The target was the FaeA-like family protein from Yersinia intermedia.

Target sequence: MQKEAVKTARSERQVTQVYGVLSTLCAQRYGPDGEIPPQSAWPKTRDIADLCDISIYLSRQVLLTLVARCKVQVTPHSINNSLRWFIIENKGTVVQGE

Starting binder sequence: SFEALIDNLTEEELNKQINIIHEIIERRARRNAGGRRRSRRRIIRAILDSLAEVLDGGSDPEAQIAALRAALRIIIRILRQ

All structures and outcomes described here are model predictions, not experimental results.

## Step 1: I18→W

I18, in the binder's second helix, lay against target Y57. The swap I18→W was predicted to be unfavorable for binding. The variant could not be placed on the target with confidence, possibly because the indole was too large for the space beside the tyrosine.

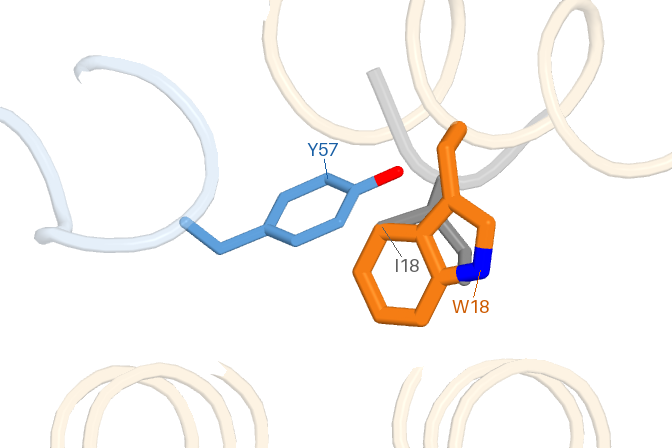
Binder swap I18→W near target Y57, overlaid on the earlier design's pose, with the old side chain gray, the new one orange and target residues blue. Throughout, dashed lines are the polar contacts of just the one model drawn; the discussion ignores those that don't recur across predictions.

## Step 2: L55→F

Binder L55, in the third helix, rested against target Y57 and R60. The binder bearing L55→F underperformed the running best in the prediction. No reliable binding arrangement emerged, suggesting that a rigid aromatic ring fitted less well than leucine.

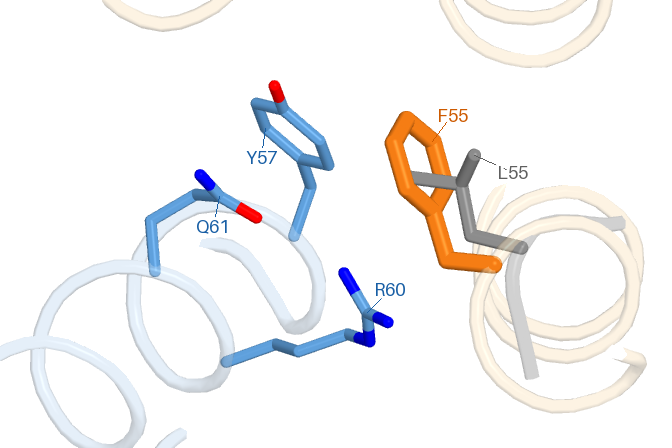
Binder swap L55→F with target Y57, R60 and Q61.

## Step 3: E23→Q

Binder E23, in the second helix, only grazed target S11 and Q14. No effect on affinity was expected from E23→Q, and it was not kept. Glutamine brushed the same residues and L58, while binder N15 lost its backbone hydrogen bond to target Y57. The charge at this peripheral position apparently mattered little.

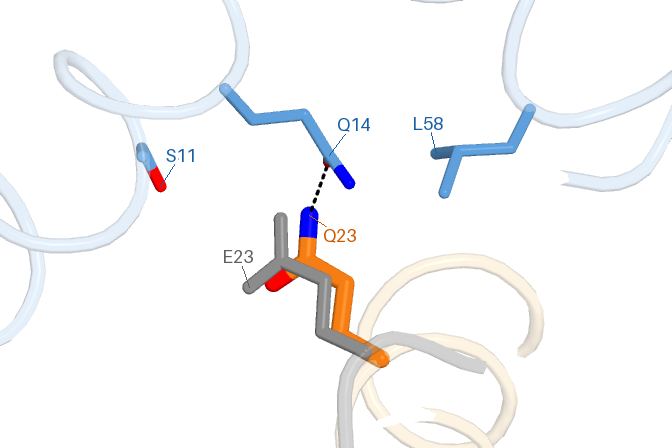
Binder swap E23→Q with target S11, Q14 and L58.

## Step 4: L55→D

The binder's L55, against target Y57 and R60, was next replaced with aspartate. Predicted affinity went down, and the variant's placement was uncertain. Although aspartate could in principle pair with R60, this result and step 2 together suggested a need for a nonpolar side chain of about leucine's size.

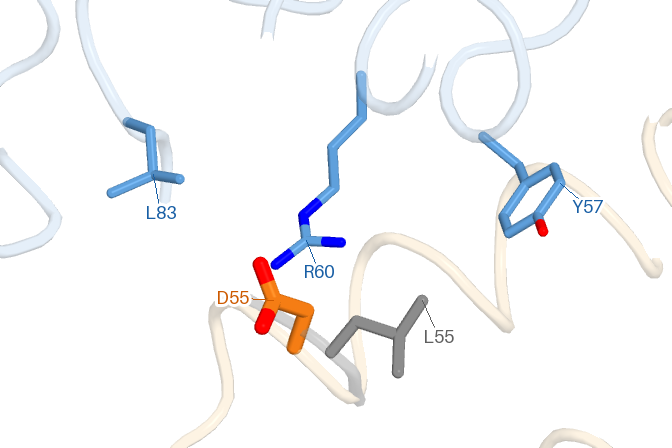
Binder swap L55→D, overlaid on the earlier design's pose, with target Y57, R60 and L83.

## Step 5: N19→L

Binder N19, in the second helix, made only faint contact with target Y57, L58 and Q61. All told, the N19→L variant was predicted to bind more strongly, and it became the running best. Leucine settled against Y57, probably covering the ring with nonpolar surface better than the polar amide had.

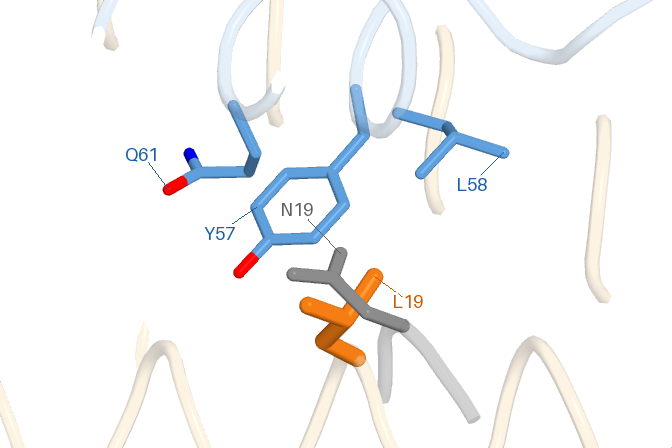
Binder swap N19→L with target Y57, L58 and Q61.

## Step 6: N15→Y

Binder N15, in the second helix, formed hydrogen bonds to target Y57, one involving backbone. In the model, N15→Y made the binder bind worse. The new tyrosine leaned on target Y57 and Q61 but made neither bond, and the added surface contact apparently did not compensate.

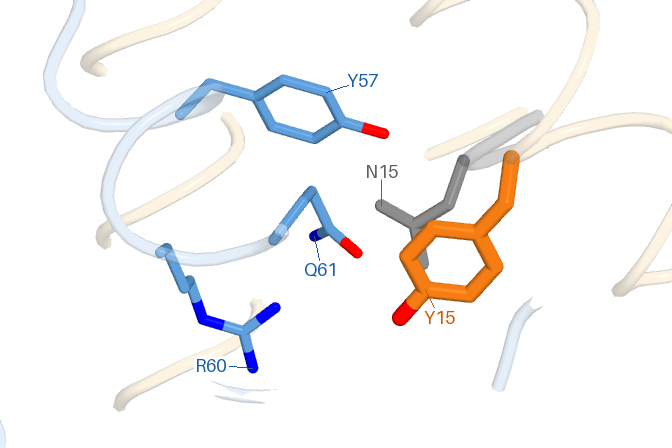
Binder swap N15→Y with target Y57, R60 and Q61.

## Step 7: H22→E

In the running best, H22 of the binder's second helix lay against target L58. H22→E was predicted to be favorable for binding and was carried forward. Glutamate kept that contact and formed hydrogen bonds to both the side chain and backbone of target S55. That serine sits in a loop just before the helix carrying Y57, and a carboxylate likely suited the hydrogen-bond donors there.

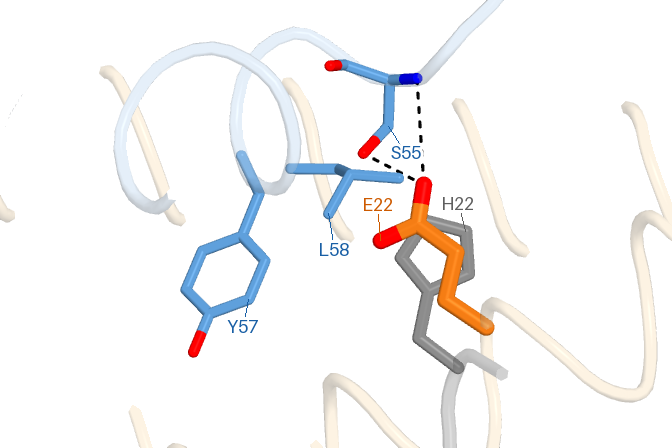
Binder swap H22→E with target S55, Y57 and L58.

## Step 8: L48→Y

Binder L48, in the third helix, was in contact with target S55 and Y57. The binder bearing L48→Y fell far below the running best in predicted binding. Tyrosine touched the same two residues, so the contacts did not explain the loss, though crowding by the larger ring was plausible.

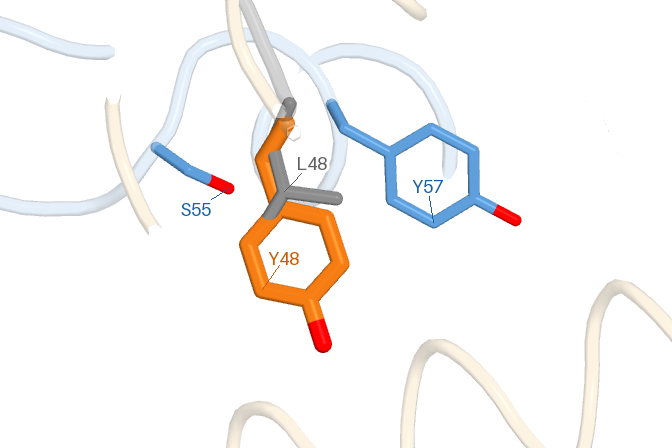
Binder swap L48→Y with target S55 and Y57.

## Step 9: L51→Y

Binder L51, one turn further along, also lay against target Y57. The computed effect of L51→Y on affinity was strongly detrimental. The new tyrosine had no stable contact with the target, and binder E22, L48 and A52 lost their packing against target L58, S55 and Y57, respectively. Binder E53, L55 and D56 gained contacts with target N81, R60 and T45. The bulky ring probably shifted the binder away from its close fit around Y57.

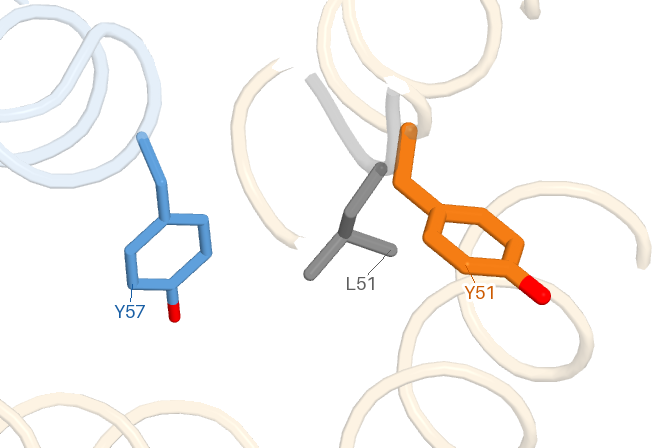
Binder swap L51→Y with target Y57.

## Step 10: E22→M

Binder E22 held target S55 through hydrogen bonds and touched L58. With E22→M, predicted affinity dropped sharply. Methionine lay against target Y57 instead and made no bonds to S55. Binder R45 and L48 also lost their packing against S55, and binder R41 its salt bridge with target D53. Together with step 7, this suggested that polar bonding from position 22 anchored this side of the interface.

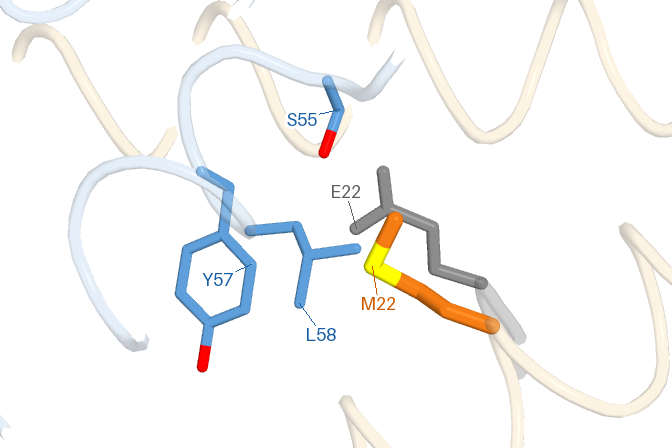
Binder swap E22→M with target S55, Y57 and L58.

## Step 11: R45→T

Binder R45, in the third helix, formed a salt bridge with target D53, hydrogen-bonded to its backbone and lay along I54 and S55 in the same loop. Overall, the R45→T variant was predicted to bind more weakly. Threonine retained only the S55 contact, and the salt bridge from binder R41 to target D53 also disappeared. The short, neutral side chain presumably lacked the reach and charge to hold this loop.

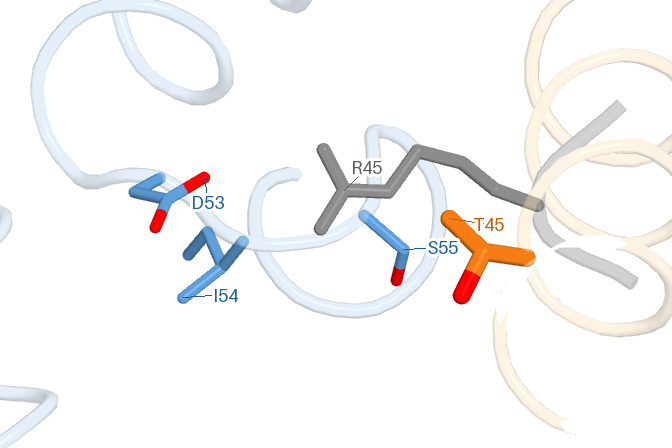
Binder swap R45→T with target D53, I54 and S55.

## Step 12: D49→N

Binder D49, in the third helix, touched target I56 and hydrogen-bonded to its backbone. D49→N made the binder bind better in the model and entered the running best. Asparagine kept both interactions, so the contacts alone did not account for the gain. A neutral amide may have been less costly to bury beside the nonpolar isoleucine.

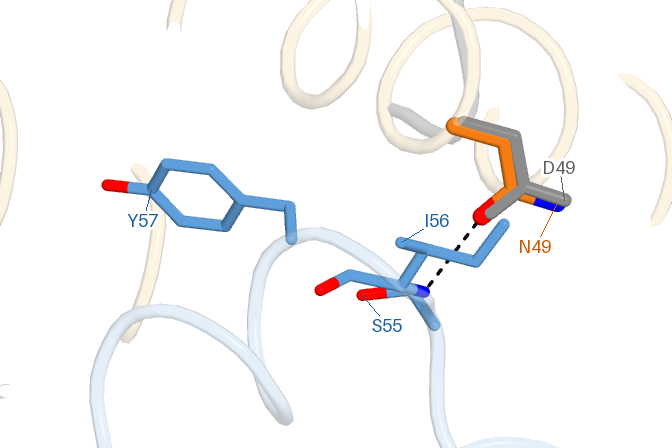
Binder swap D49→N with target S55, I56 and Y57.

## Step 13: E23→A

By this stage, binder E23 lay against target R10 and formed a salt bridge with it. E23→A was predicted to be neutral for binding and was not retained. Alanine made no lasting contact with the target. In line with step 3, the charge seemed dispensable, perhaps because an ion pair at the edge of an interface competes with water.

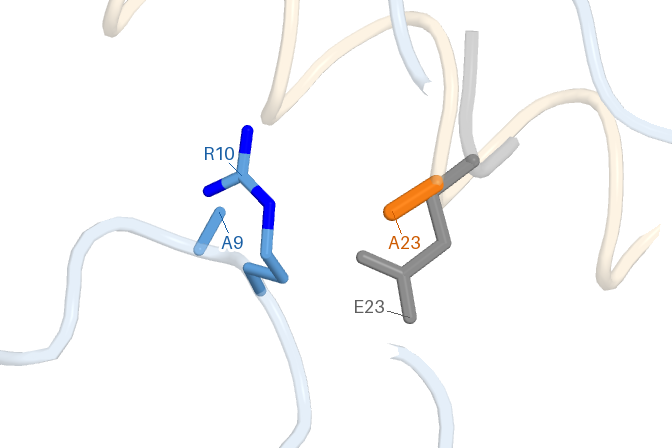
Binder swap E23→A with target A9 and R10.

## Step 14: A52→G

Binder A52, in the third helix, sat against target I56 and Y57. The binder bearing A52→G was predicted to outperform the running best by a large margin, and replaced it. Glycine itself only skimmed those residues. However, binder L48 gained a backbone-to-backbone hydrogen bond with target Y57 while losing its packing against S55, and binder E53 gained a salt bridge with target R46 and contact with I56. Removing the methyl group probably let the helix sit closer, outweighing glycine's usual cost to helix stability.

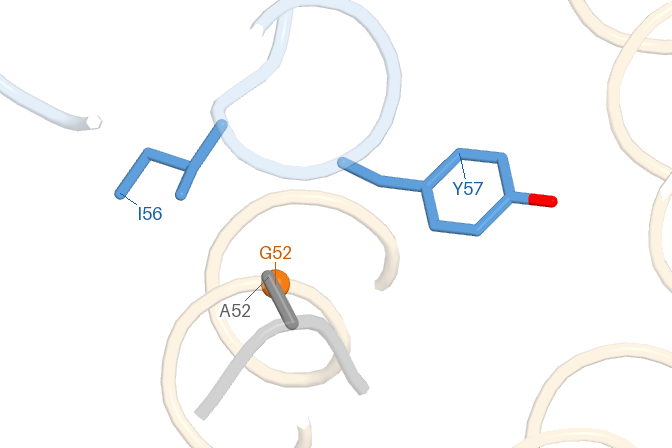
Binder swap A52→G with target I56 and Y57.

## Step 15: Q64→R

Binder Q64, in the fourth helix, had marginal contact with target R60. Q64→R had no expected effect on affinity and was set aside. It placed a positive charge near that of R60, but the flexible side chains may have been exposed enough for solvent to screen the repulsion.

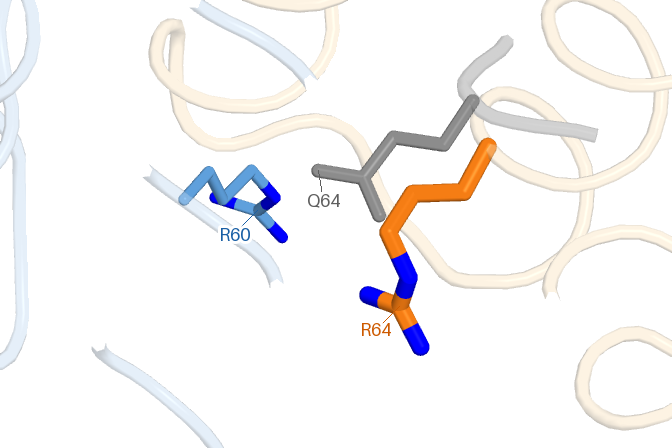
Binder swap Q64→R with target R60.

## Step 16: R41→N

Binder R41, in the third helix, by now only brushed target D53. Predicted affinity stayed flat with R41→N, and the running best was unchanged. Asparagine had no persistent target contact, while binder E26 gained a hydrogen bond to target Q14 and binder L48 regained its packing against S55. Binder R45 was probably a sufficient partner for D53.

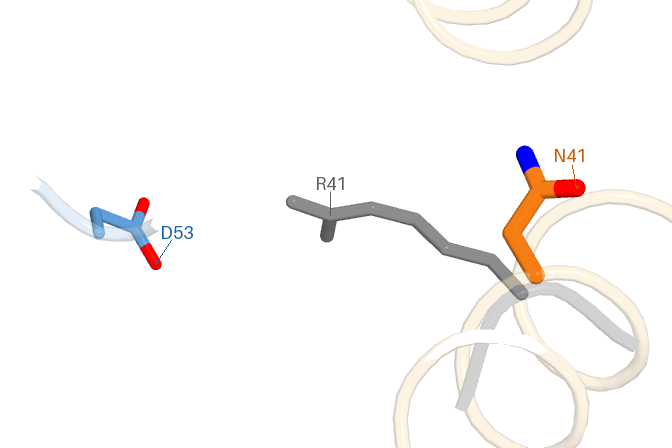
Binder swap R41→N with target D53.

## Step 17: R27→K

Binder R27, in the second helix, sat close to the like charge of target R10. On balance, the R27→K variant was predicted to bind no differently and was not adopted. Lysine kept the positive charge and made only slight contact with R10, so little had apparently changed.

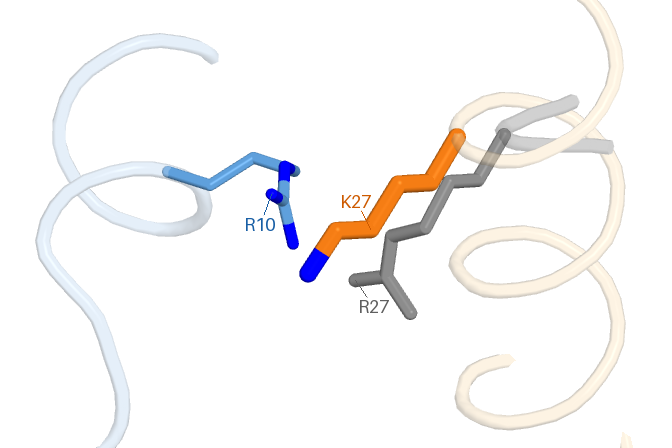
Binder swap R27→K with target R10.

## Step 18: R27→H

Binder R27, still near target R10, was then replaced with the shorter, mostly neutral histidine. R27→H left modelled binding about the same and was not kept. Histidine made no consistent target contact, and the lack of benefit suggested that the original repulsion had cost little.

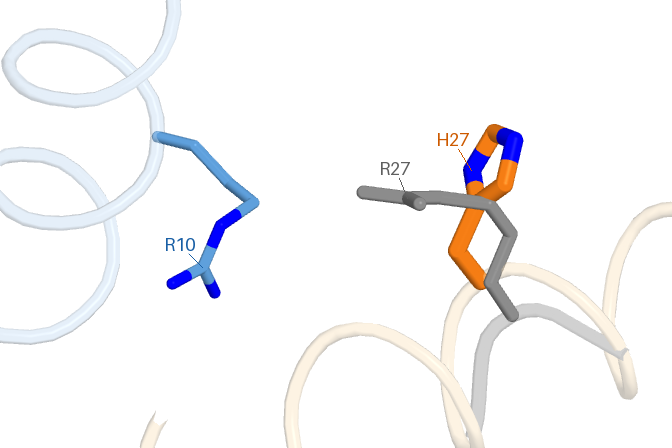
Binder swap R27→H with target R10.

## The final design and what the target wants

The best design overall carried N19→L/H22→E/D49→N/A52→G. It was predicted to bind far better than the starting binder, with a confidently modelled interface.

Final binder sequence: SFEALIDNLTEEELNKQILIIEEIIERRARRNAGGRRRSRRRIIRAILNSLGEVLDGGSDPEAQIAALRAALRIIIRILRQ

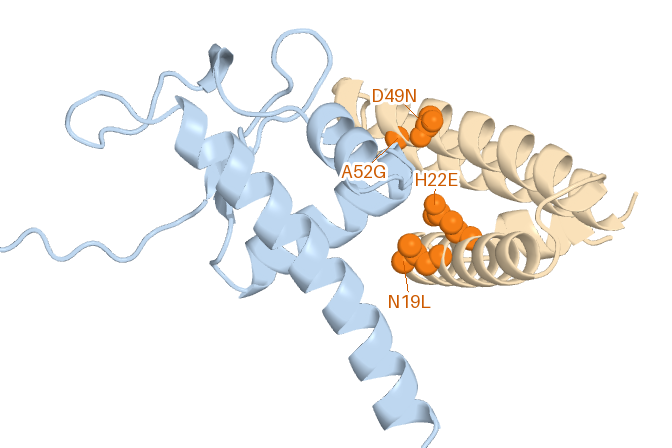
The whole final complex, with the target pale blue, the binder pale orange and the side chains that differ from the start as orange spheres.

The predictions favored a binder that enclosed target Y57 with aliphatic side chains from two helices: I18, L19, L48, L51 and L55. Aromatic replacements at binder positions 18, 48, 51 and 55 all lowered predicted binding, as did aspartate at 55. At binder position 52, facing target I56 and Y57, glycine was strongly preferred to alanine, probably because it allowed a closer approach.

Around this core, the predictions favored specific polar partners: binder N15 for target Y57, E22 for S55, R45 for D53 and a neutral N49 for the backbone of I56. Swaps that gave up the hydrogen bonds or salt bridge at binder positions 15, 22 or 45 were disfavored. Binder E53 and D56 paired with target R46 and R60 in the final model, although neither was tested by a swap. Binder positions 23, 27, 41 and 64 tolerated the changes tried, so adjusting charge at the periphery offered little predicted gain compared with refining the fit around target S55 to Y57.